# Tuning a helical minibinder against Csm2

The target is the CRISPR system Cms protein Csm2, from Negativicutes: MSTNLVDKAQSVIPSLMQDNRGDIKLKANQIRKFLSAVTTLTNKVNRYKMKHPHEKTLPDDLAAQVQYLRVKMAYQAGRDKAVKDFVEKAQLDAVICGIKNSIETYEKFARYMEALVAYHKYYGGKD

The starting design is a 76-residue minibinder: FGEHLYRLKLEAEELHRKLYRRLLASIAADADEGTDDNRLQARESAEDYKLMGELLAAIRRDLREWFREDRRRNKQ

Structure prediction before any mutation:
């Protein structure tokens, strides 16, 4: 997993599928739904870190919730071509699989999702 | 295509079982000692279990529709 995921996010968004008017097909509500789920899980991870400040690994329940995100993304990618394009170009399956149970790697992924949403808005992604 | 949905169903089923076990454990912990932390954990575990169940149901429905459509094409 690259330490430059923010730079990757900046390159991914302008590469996404566009409609006939040149607008990015992926809608803001589609990408924000994924970020909302990530933010909820990040809050749980932060609470865990506060109780276990020296622990570097996620407990089994939080690791399962990471895999829930992956299954959800894969399911939506199968239903929507714009989501499939996004998941593939952002390499989200590989990024999430690389988390395993690492808190540090989860946190890098969470920042990557935030950057993807920010650049989606920056490059004119619509609601 | 159906293989992708079938693999997702198997993964979702395993995750759903894990979240059920966690829900039961969190309910037991809250019942044993009703701290704010235990109450929060039980509420969050219940929501996680519910959301995973909804995702699993959606995957199962799509997989059933895929098999229905595949058989209809084969009968034409």
């Amino acid at each position: 997993m690259s330490t430059n995921l923010v730079d990757k996010a900046q390159s991914v968004i302008p590469s996404l599928m566009q409609d006939n008017r040149g607008d990015i097909k992926l809608k803001a509500n589609q990408i924000r739904k994924f970020l909302s789920a990530v933010t909820t899980l990040t809050n749980k991870v932060n609470r865990y870190k506060m109780k276990h400040p020296h622990e570097k690994t996620l407990p089994d329940d939080l690791a399962a919730q990471v895999q829930y995100l992956r299954v959800k993304m894969a399911y939506q990618a199968g239903r929507d071509k714009a989501v499939k394009d996004f998941v593939e170009k952002a390499q989200l399956d590989a990024v999430i699989c690389g988390i395993k149970n690492s808190i540090e790697t989860y946190e890098k992924f969470a920042r990557y999702m935030e950057a993807l949403v920010a650049y989606h808005k920056y490059y004119g992604g619509k609601d | 295509f159906g293989e992708h949905l079938y693999r997702l169903k198997l993964e979702a089923e395993e995750l759903h079982r894990k979240l059920y076990r966690r829900l039961l454990a969190s309910i037991a912990a809250d019942a044993d000692e009703g701290t704010d932390d235990n109450r929060l954990q039980a509420r969050e575990s219940a929501e996680d279990y519910k959301l995973m169940g909804e995702l699993l149901a959606a995957i199962r429905r799509d997989l059933r529709e895929w098999f229905r459509e595949d058989r209809r094409r084969n009968k034409q």

The site is a helical surface of Csm2, met by two binder helices. At one end, the target's K44, R47, K51 and D61 offer charged partners. The surface continues through A64, Q65 and Q67 to a more hydrophobic stretch of Y68, V71, A74 and Y75, bordered by R70, K72 and R79.

All structures and outcomes here come from computation, and none from experiment. Each candidate is compared with the parent, meaning the best design so far, and mutations always refer to the binder.

## E44W and I59F

Q: Are E44W and I59F predicted to compromise recognition of Csm2?

A: Yes, severely, so the parent stays. Binder E44 forms a salt bridge with target R47, while binder I59 rests against target Y75. The candidate has no reliable modelled pose. Losing the charge or crowding the tyrosine could each be responsible.

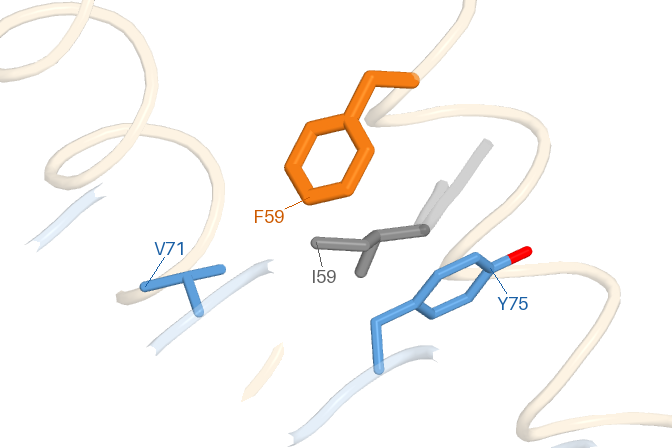
I59F overlaid on the parent's pose near target V71 and Y75, with the old side chain gray, the new one orange and target residues blue. Here and below, any dashes link polar atoms that lie close in one sampled model; the description keeps to bonds found in a majority of the models.

## H16K and D32A

Q: If the H16K/D32A candidate were built, would we expect it to bind better than the parent?

A: Most likely, yes, and both mutations carry forward. Neither position makes steady contact with Csm2 before or after. Elsewhere, binder H4 gains a hydrogen bond to the backbone of target A74, suggesting an indirect effect on how the helix sits.

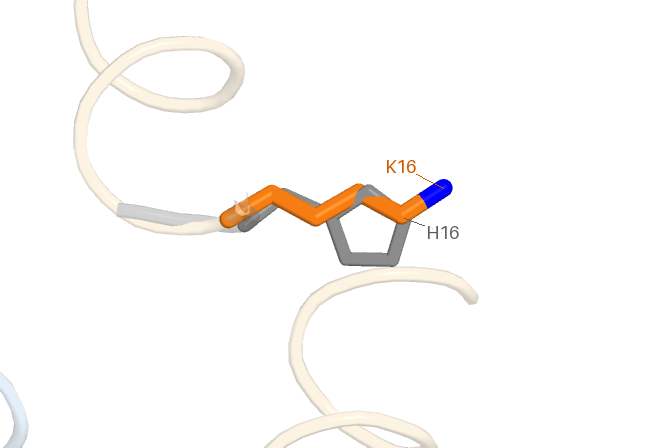
H16K, with no target residue near enough to draw.

## L55F

Q: For predicted binding, is L55F an improvement or a regression?

A: A large regression, and it is dropped. Binder L55 nestles among target Y68, V71, K72 and Y75. With phenylalanine there, the binder cannot be placed confidently. A broad, rigid ring probably fits this hollow less well than leucine.

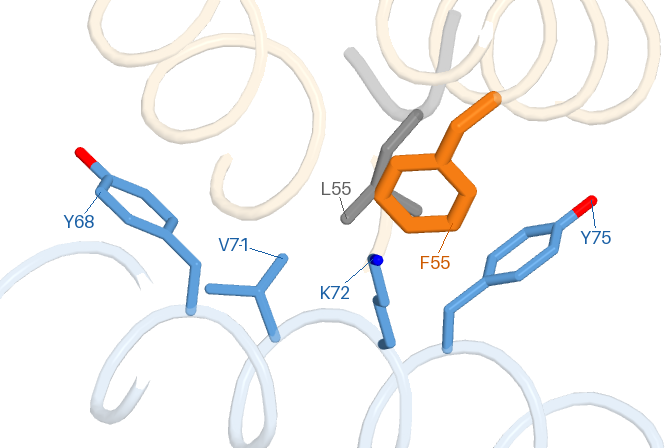
L55F among target Y68, V71, K72 and Y75.

## L55I and I59S

Q: Should I expect L55I and I59S to leave binding intact, or change it?

A: Expect a change, much for the worse, so neither is kept. Both parent residues touch target Y75, and the candidate's placement is uncertain. Isoleucine branches closer to the backbone than leucine, and serine gives up hydrophobic surface. Either might loosen the packing.

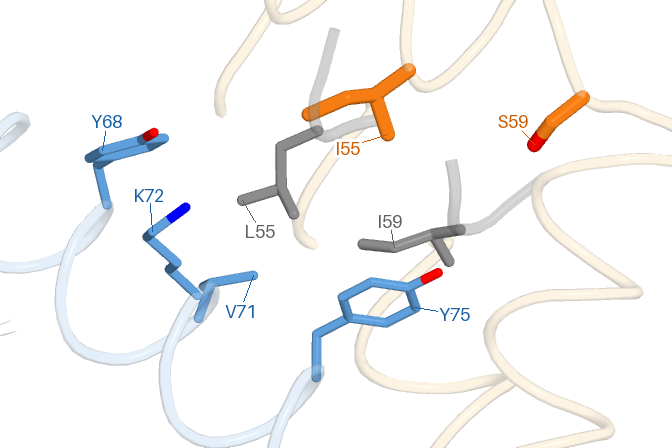
L55I and I59S overlaid on the parent's pose, with target Y68, V71, K72 and Y75.

## F1L

Q: Does F1L compromise recognition in the model?

A: No, predicted recognition improves, making this the new parent. In the binder's terminal loop, F1 lies against target G78, which the smaller leucine only grazes. The ring appears dispensable, though reduced contact does not itself explain the gain.

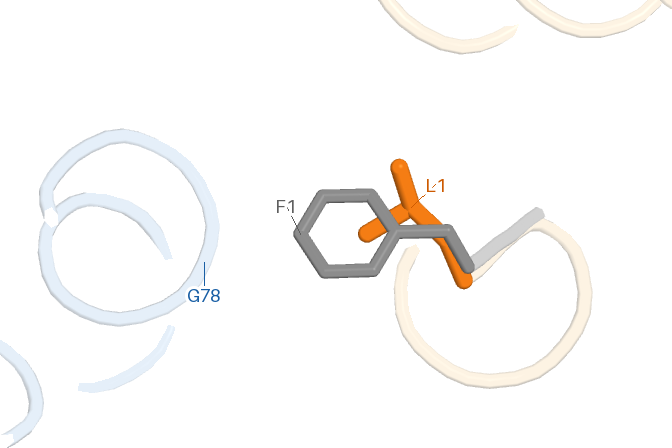
F1L beside target G78.

## H4I and E11D

Q: Would a candidate with H4I and E11D be expected to beat the parent?

A: Probably not; it is predicted to fall far short and is set aside. Binder H4 hydrogen-bonds to the backbone of target A74, and binder E11 pairs with target R70. No dependable pose emerges after mutation. Isoleucine's side chain cannot hydrogen-bond and aspartate has a shorter reach, so either change may contribute.

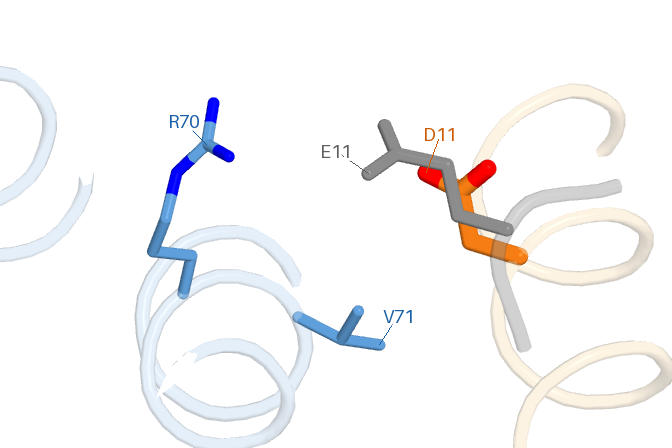
E11D near target R70 and V71.

## L55M

Q: Is L55M a step forward or back for computed binding?

A: A long step back, so leucine stays. Its fit among target Y68, V71, K72 and Y75 gives way to an uncertain pose. Methionine is hydrophobic and similar in size, but unbranched and more flexible, which suggests that this hollow selects for shape.

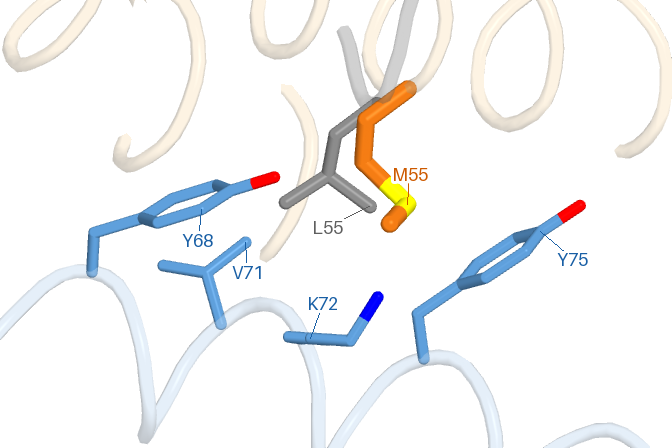
L55M among target Y68, V71, K72 and Y75.

## R22H

Q: Should I expect R22H to preserve binding or alter it?

A: Expect it to alter binding for the better, and H22 joins the parent. Binder R22 forms a salt bridge with target D61. Histidine still lies against that aspartate but makes a hydrogen bond instead. A compact polar side chain may be easier to hold in place here than a long arginine.

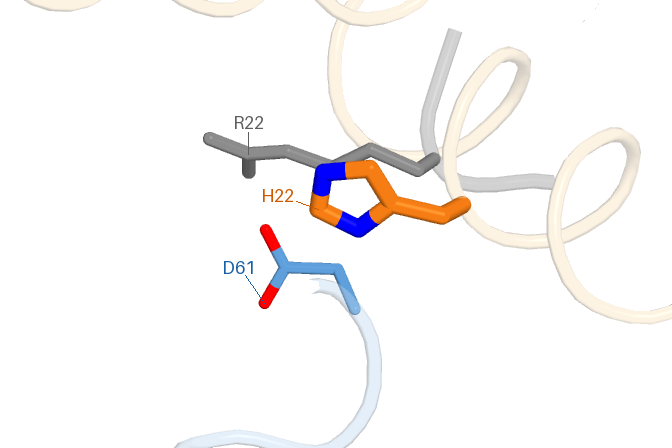
R22H beside target D61.

## L15F and L55Y

Q: Do L15F and L55Y compromise predicted recognition?

A: Yes, badly, and both are discarded. Binder L15 sits against target A64 and Q67, while binder L55 occupies the hollow between target Y68 and Y75. The model cannot settle on a placement for this candidate. Tyrosine plausibly fits position 55 poorly, but L15F may share the blame.

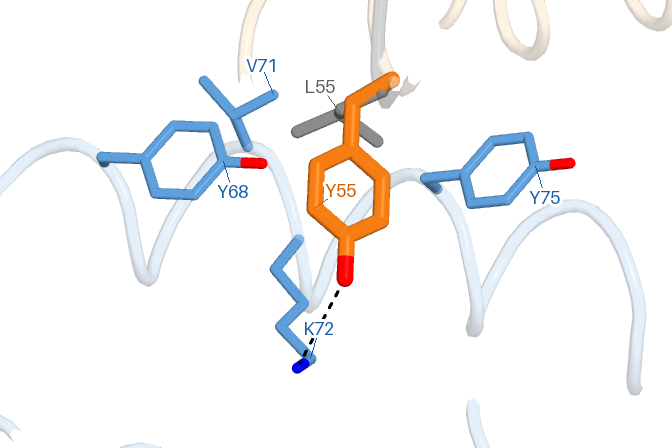
L55Y among target Y68, V71, K72 and Y75.

## L1G and D30V

Q: Assuming L1G/D30V were built, would it be predicted to outdo the parent?

A: Most likely, yes, and it becomes the parent. Glycine gives up binder L1's faint contact with target G78, and binder position 30 has no lasting target contact as either residue. The contacts leave this gain unexplained.

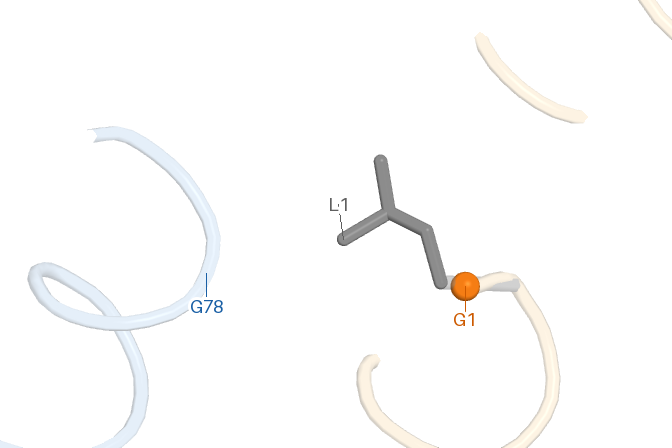
L1G near target G78.

## L15M, S26A, L51E and L55F

Q: In modelled binding, do L15M, S26A, L51E and L55F amount to an improvement or a regression?

A: A regression, so none carries forward. Binder M15 trades leucine's packing against target A64 and Q67 for a glancing touch on Y68. Binder E51 loses leucine's light contact with that tyrosine. Binder F55 loses it too, while still meeting target V71, K72 and Y75. Binder position 26 stays off the interface.

Elsewhere, binder L19 gains packing against target Q65, but binder D48 lets go of that glutamine, and binder E11 loses its bridge to target R70. Phenylalanine at 55 can thus be accommodated in this combination, apparently with a poorer overall fit.

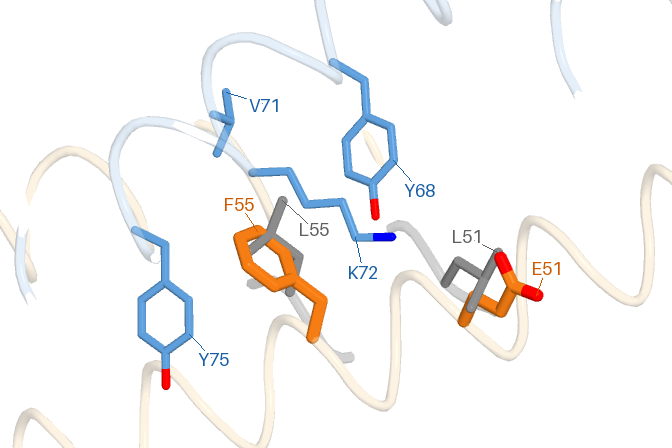
L55F and L51E with target Y68, V71, K72 and Y75.

## K75G

Q: Should I expect K75G to leave binding intact, or change it?

A: Expect it to stay about the same, and the parent is retained. Binder position 75 lies near the end of the second helix, where neither lysine nor glycine steadily touches Csm2.

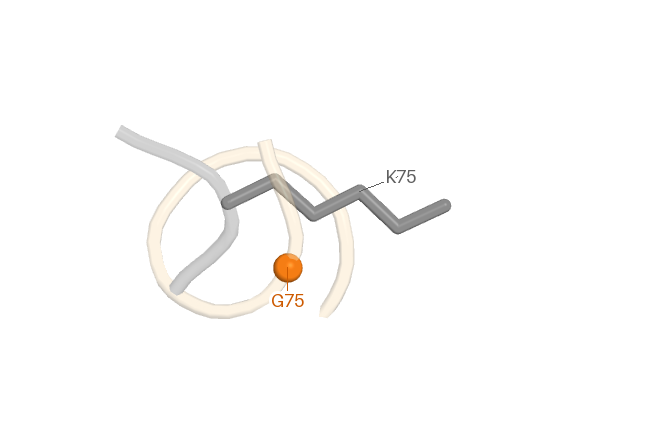
K75G, with no target residue close enough to show.

## L8I and A58M

Q: Are L8I and A58M predicted to compromise recognition?

A: Yes, and the parent stands. Binder position 8 still meets target A74 and Y75, and binder position 58 still meets that same tyrosine, so the contacts do not explain the loss. Altered branching or extra bulk may make the fit less comfortable.

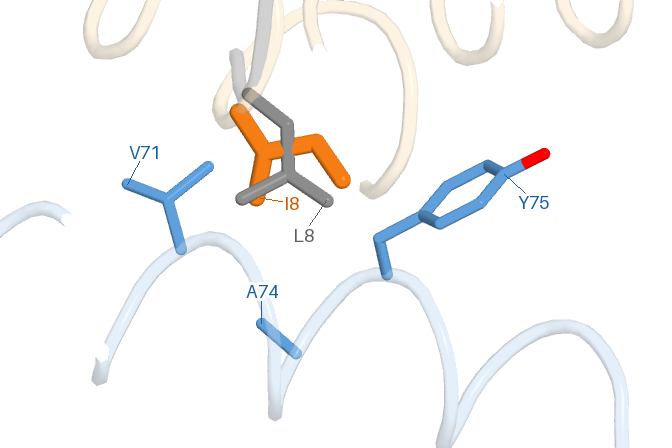
L8I near target V71, A74 and Y75.

## L19H and L55K

Q: If built, would L19H/L55K be expected to bind better than the parent?

A: Probably not; it falls far behind in the prediction and is dropped. Binder L19 only brushes target D61, A64 and Q65, whereas binder L55 is tucked between target Y68 and Y75. The new pose is unreliable. Burying lysine's charge is likely costly, though the histidine's effect cannot be separated out.

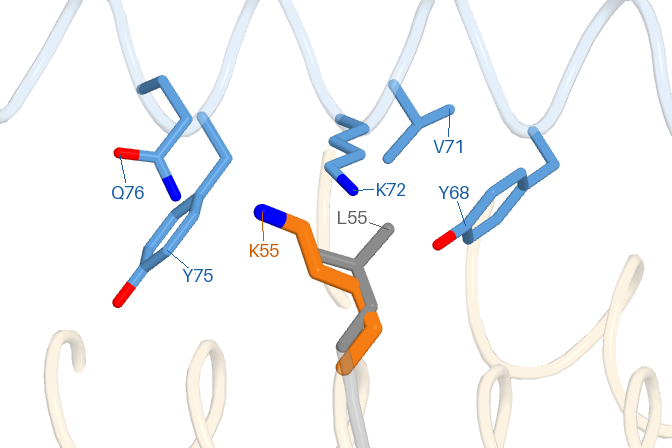
L55K overlaid on the parent's pose, with target Y68, V71, K72, Y75 and Q76.

## K16H, L19F, D48A and F67E

Q: For predicted binding, is the combination of K16H, L19F, D48A and F67E an improvement or a regression?

A: An improvement, and all four enter the parent. Where binder L19 skimmed the surface, F19 presses against target A64, Q65 and Y68. D48A surrenders a salt bridge to target K44 and a hydrogen bond to target Q65, leaving alanine scarcely touching either. Binder positions 16 and 67 have no steady partners before or after, while binder H22 gains a hydrogen bond to target D60.

The new ring may fill space that leucine left open, outweighing the lost polar contacts, but no candidate tests it alone.

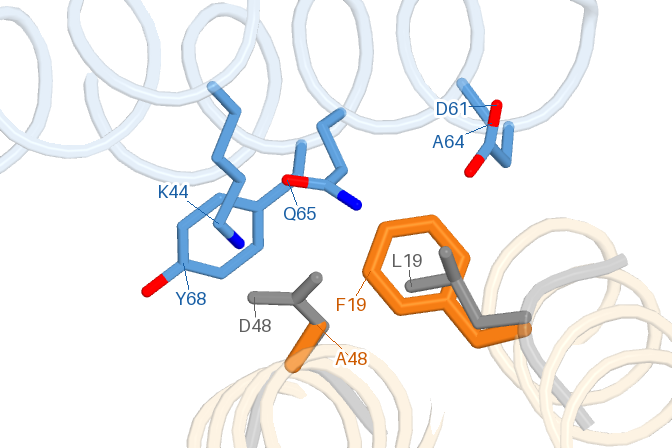
L19F and D48A with target K44, D61, A64, Q65 and Y68.

## A48S

Q: Should I expect A48S to preserve binding or shift it?

A: Predicted binding is essentially preserved, and alanine stays. Serine replaces marginal contacts with target K44 and Q65 with a hydrogen bond to that lysine. The bond may only repay the cost of pulling polar groups away from water.

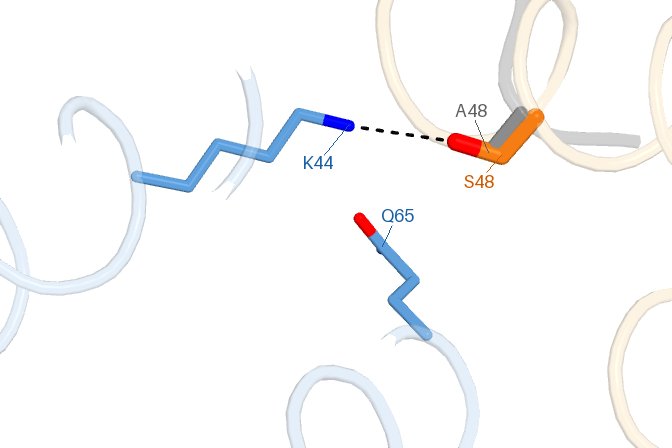
A48S near target K44 and Q65.

## L8F and E44K

Q: Do L8F and E44K compromise modelled recognition?

A: Yes, heavily, so both are rejected. Binder L8 fits against target A74 and Y75, and binder E44 lies against target K44 while pairing with R47. No trustworthy pose remains. The ring may crowd its neighbors, and the new lysine may be repelled by the target's positive patch.

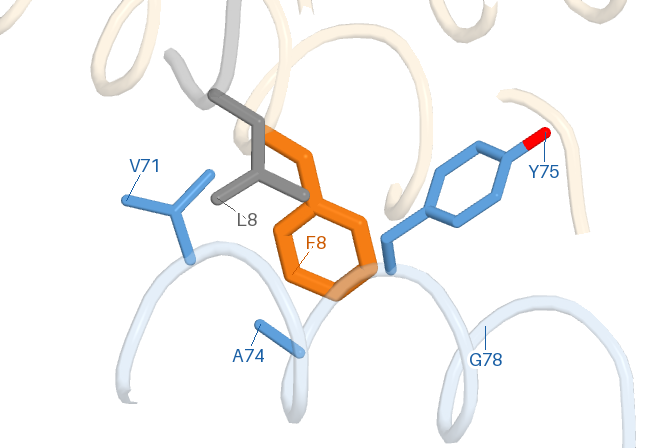
L8F near target V71, A74, Y75 and G78.

## F19L, E44T, L55Y and D62R

Q: Would a candidate carrying F19L, E44T, L55Y and D62R be predicted to beat the parent?

A: Probably not; it is expected to trail by a wide margin, and the parent holds. The mutations remove the ring touching target A64, Q65 and Y68, the acid paired with target R47, and the leucine in the hollow. They also reverse the charge of binder D62, which hydrogen-bonds to target Y75 and bridges to R79. With the new pose uncertain, any of these could matter.

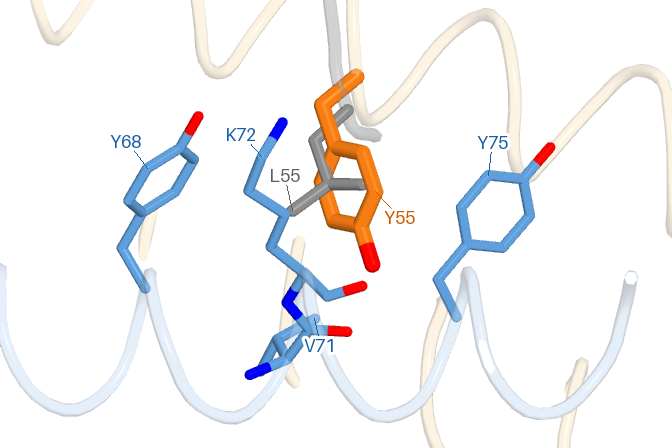
L55Y overlaid on the parent's pose, with target Y68, V71, K72 and Y75.

## H4L and L51Y

Q: In computed binding, is H4L/L51Y an improvement or a regression?

A: Neither; it performs on par and is not adopted. Binder L4 loses histidine's packing and backbone hydrogen bond with target A74. Binder Y51 only grazes target Y68, which leucine rested against. Both parent contacts therefore seem dispensable.

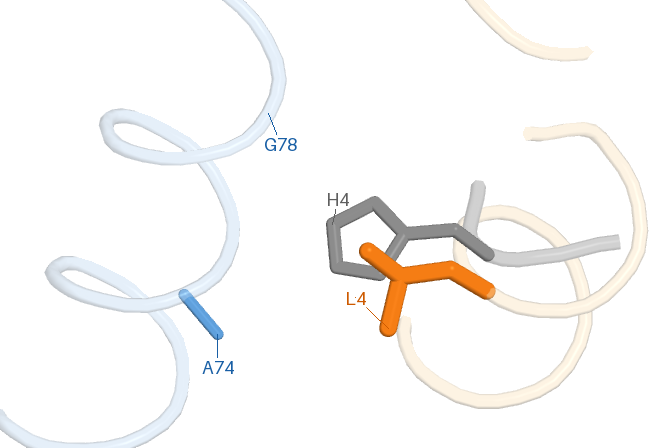
H4L near target A74 and G78.

## The resulting design

The best design is the candidate that introduces K16H, L19F, D48A and F67E: GGEHLYRLKLEAEELHRKFYRHLLASIAAVAAEGTDDNRLQARESAEAYKLMGELLAAIRRDLREWEREDRRRNKQ

It is predicted to bind far better than the start, with a confidently modelled interface. Its net changes are F1G, L19F, R22H, D30V, D32A, D48A and F67E, since position 16 returns to histidine.

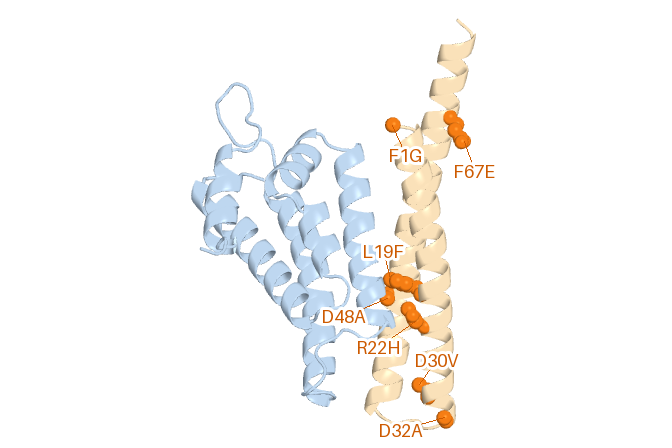
The final complex, with Csm2 pale blue, the binder pale orange and side chains that differ from the start as orange spheres.

## What Csm2 wants from a binder

The predictions favor closely fitted hydrophobic side chains around target Y68 and Y75. The clearest preference is leucine at binder position 55: phenylalanine and methionine each do much worse alone, as do combinations containing isoleucine, tyrosine or lysine. Binder L5, L8, A58 and I59 surround target Y75, while binder L15, F19 and M52 cover the stretch from target A64 to Y68. An aromatic ring looks welcome at binder position 19, whereas candidates with rings at 8, 15 or 59 fare poorly, all in combination with other mutations.

Around that core, the favored design places binder acids E11, D37, E44 and D62 opposite target R70, K51, R47 and R79, respectively. Histidine is preferred to arginine at binder position 22, beside target D60 and D61. Hydrogen bonds from binder positions 4 and 48 appear optional, and some gains arise at positions with little or no target contact. Above all, the predictions favor keeping L55 and those acids, and avoiding extra bulk around target Y75 or positive charge opposite the target's basic residues.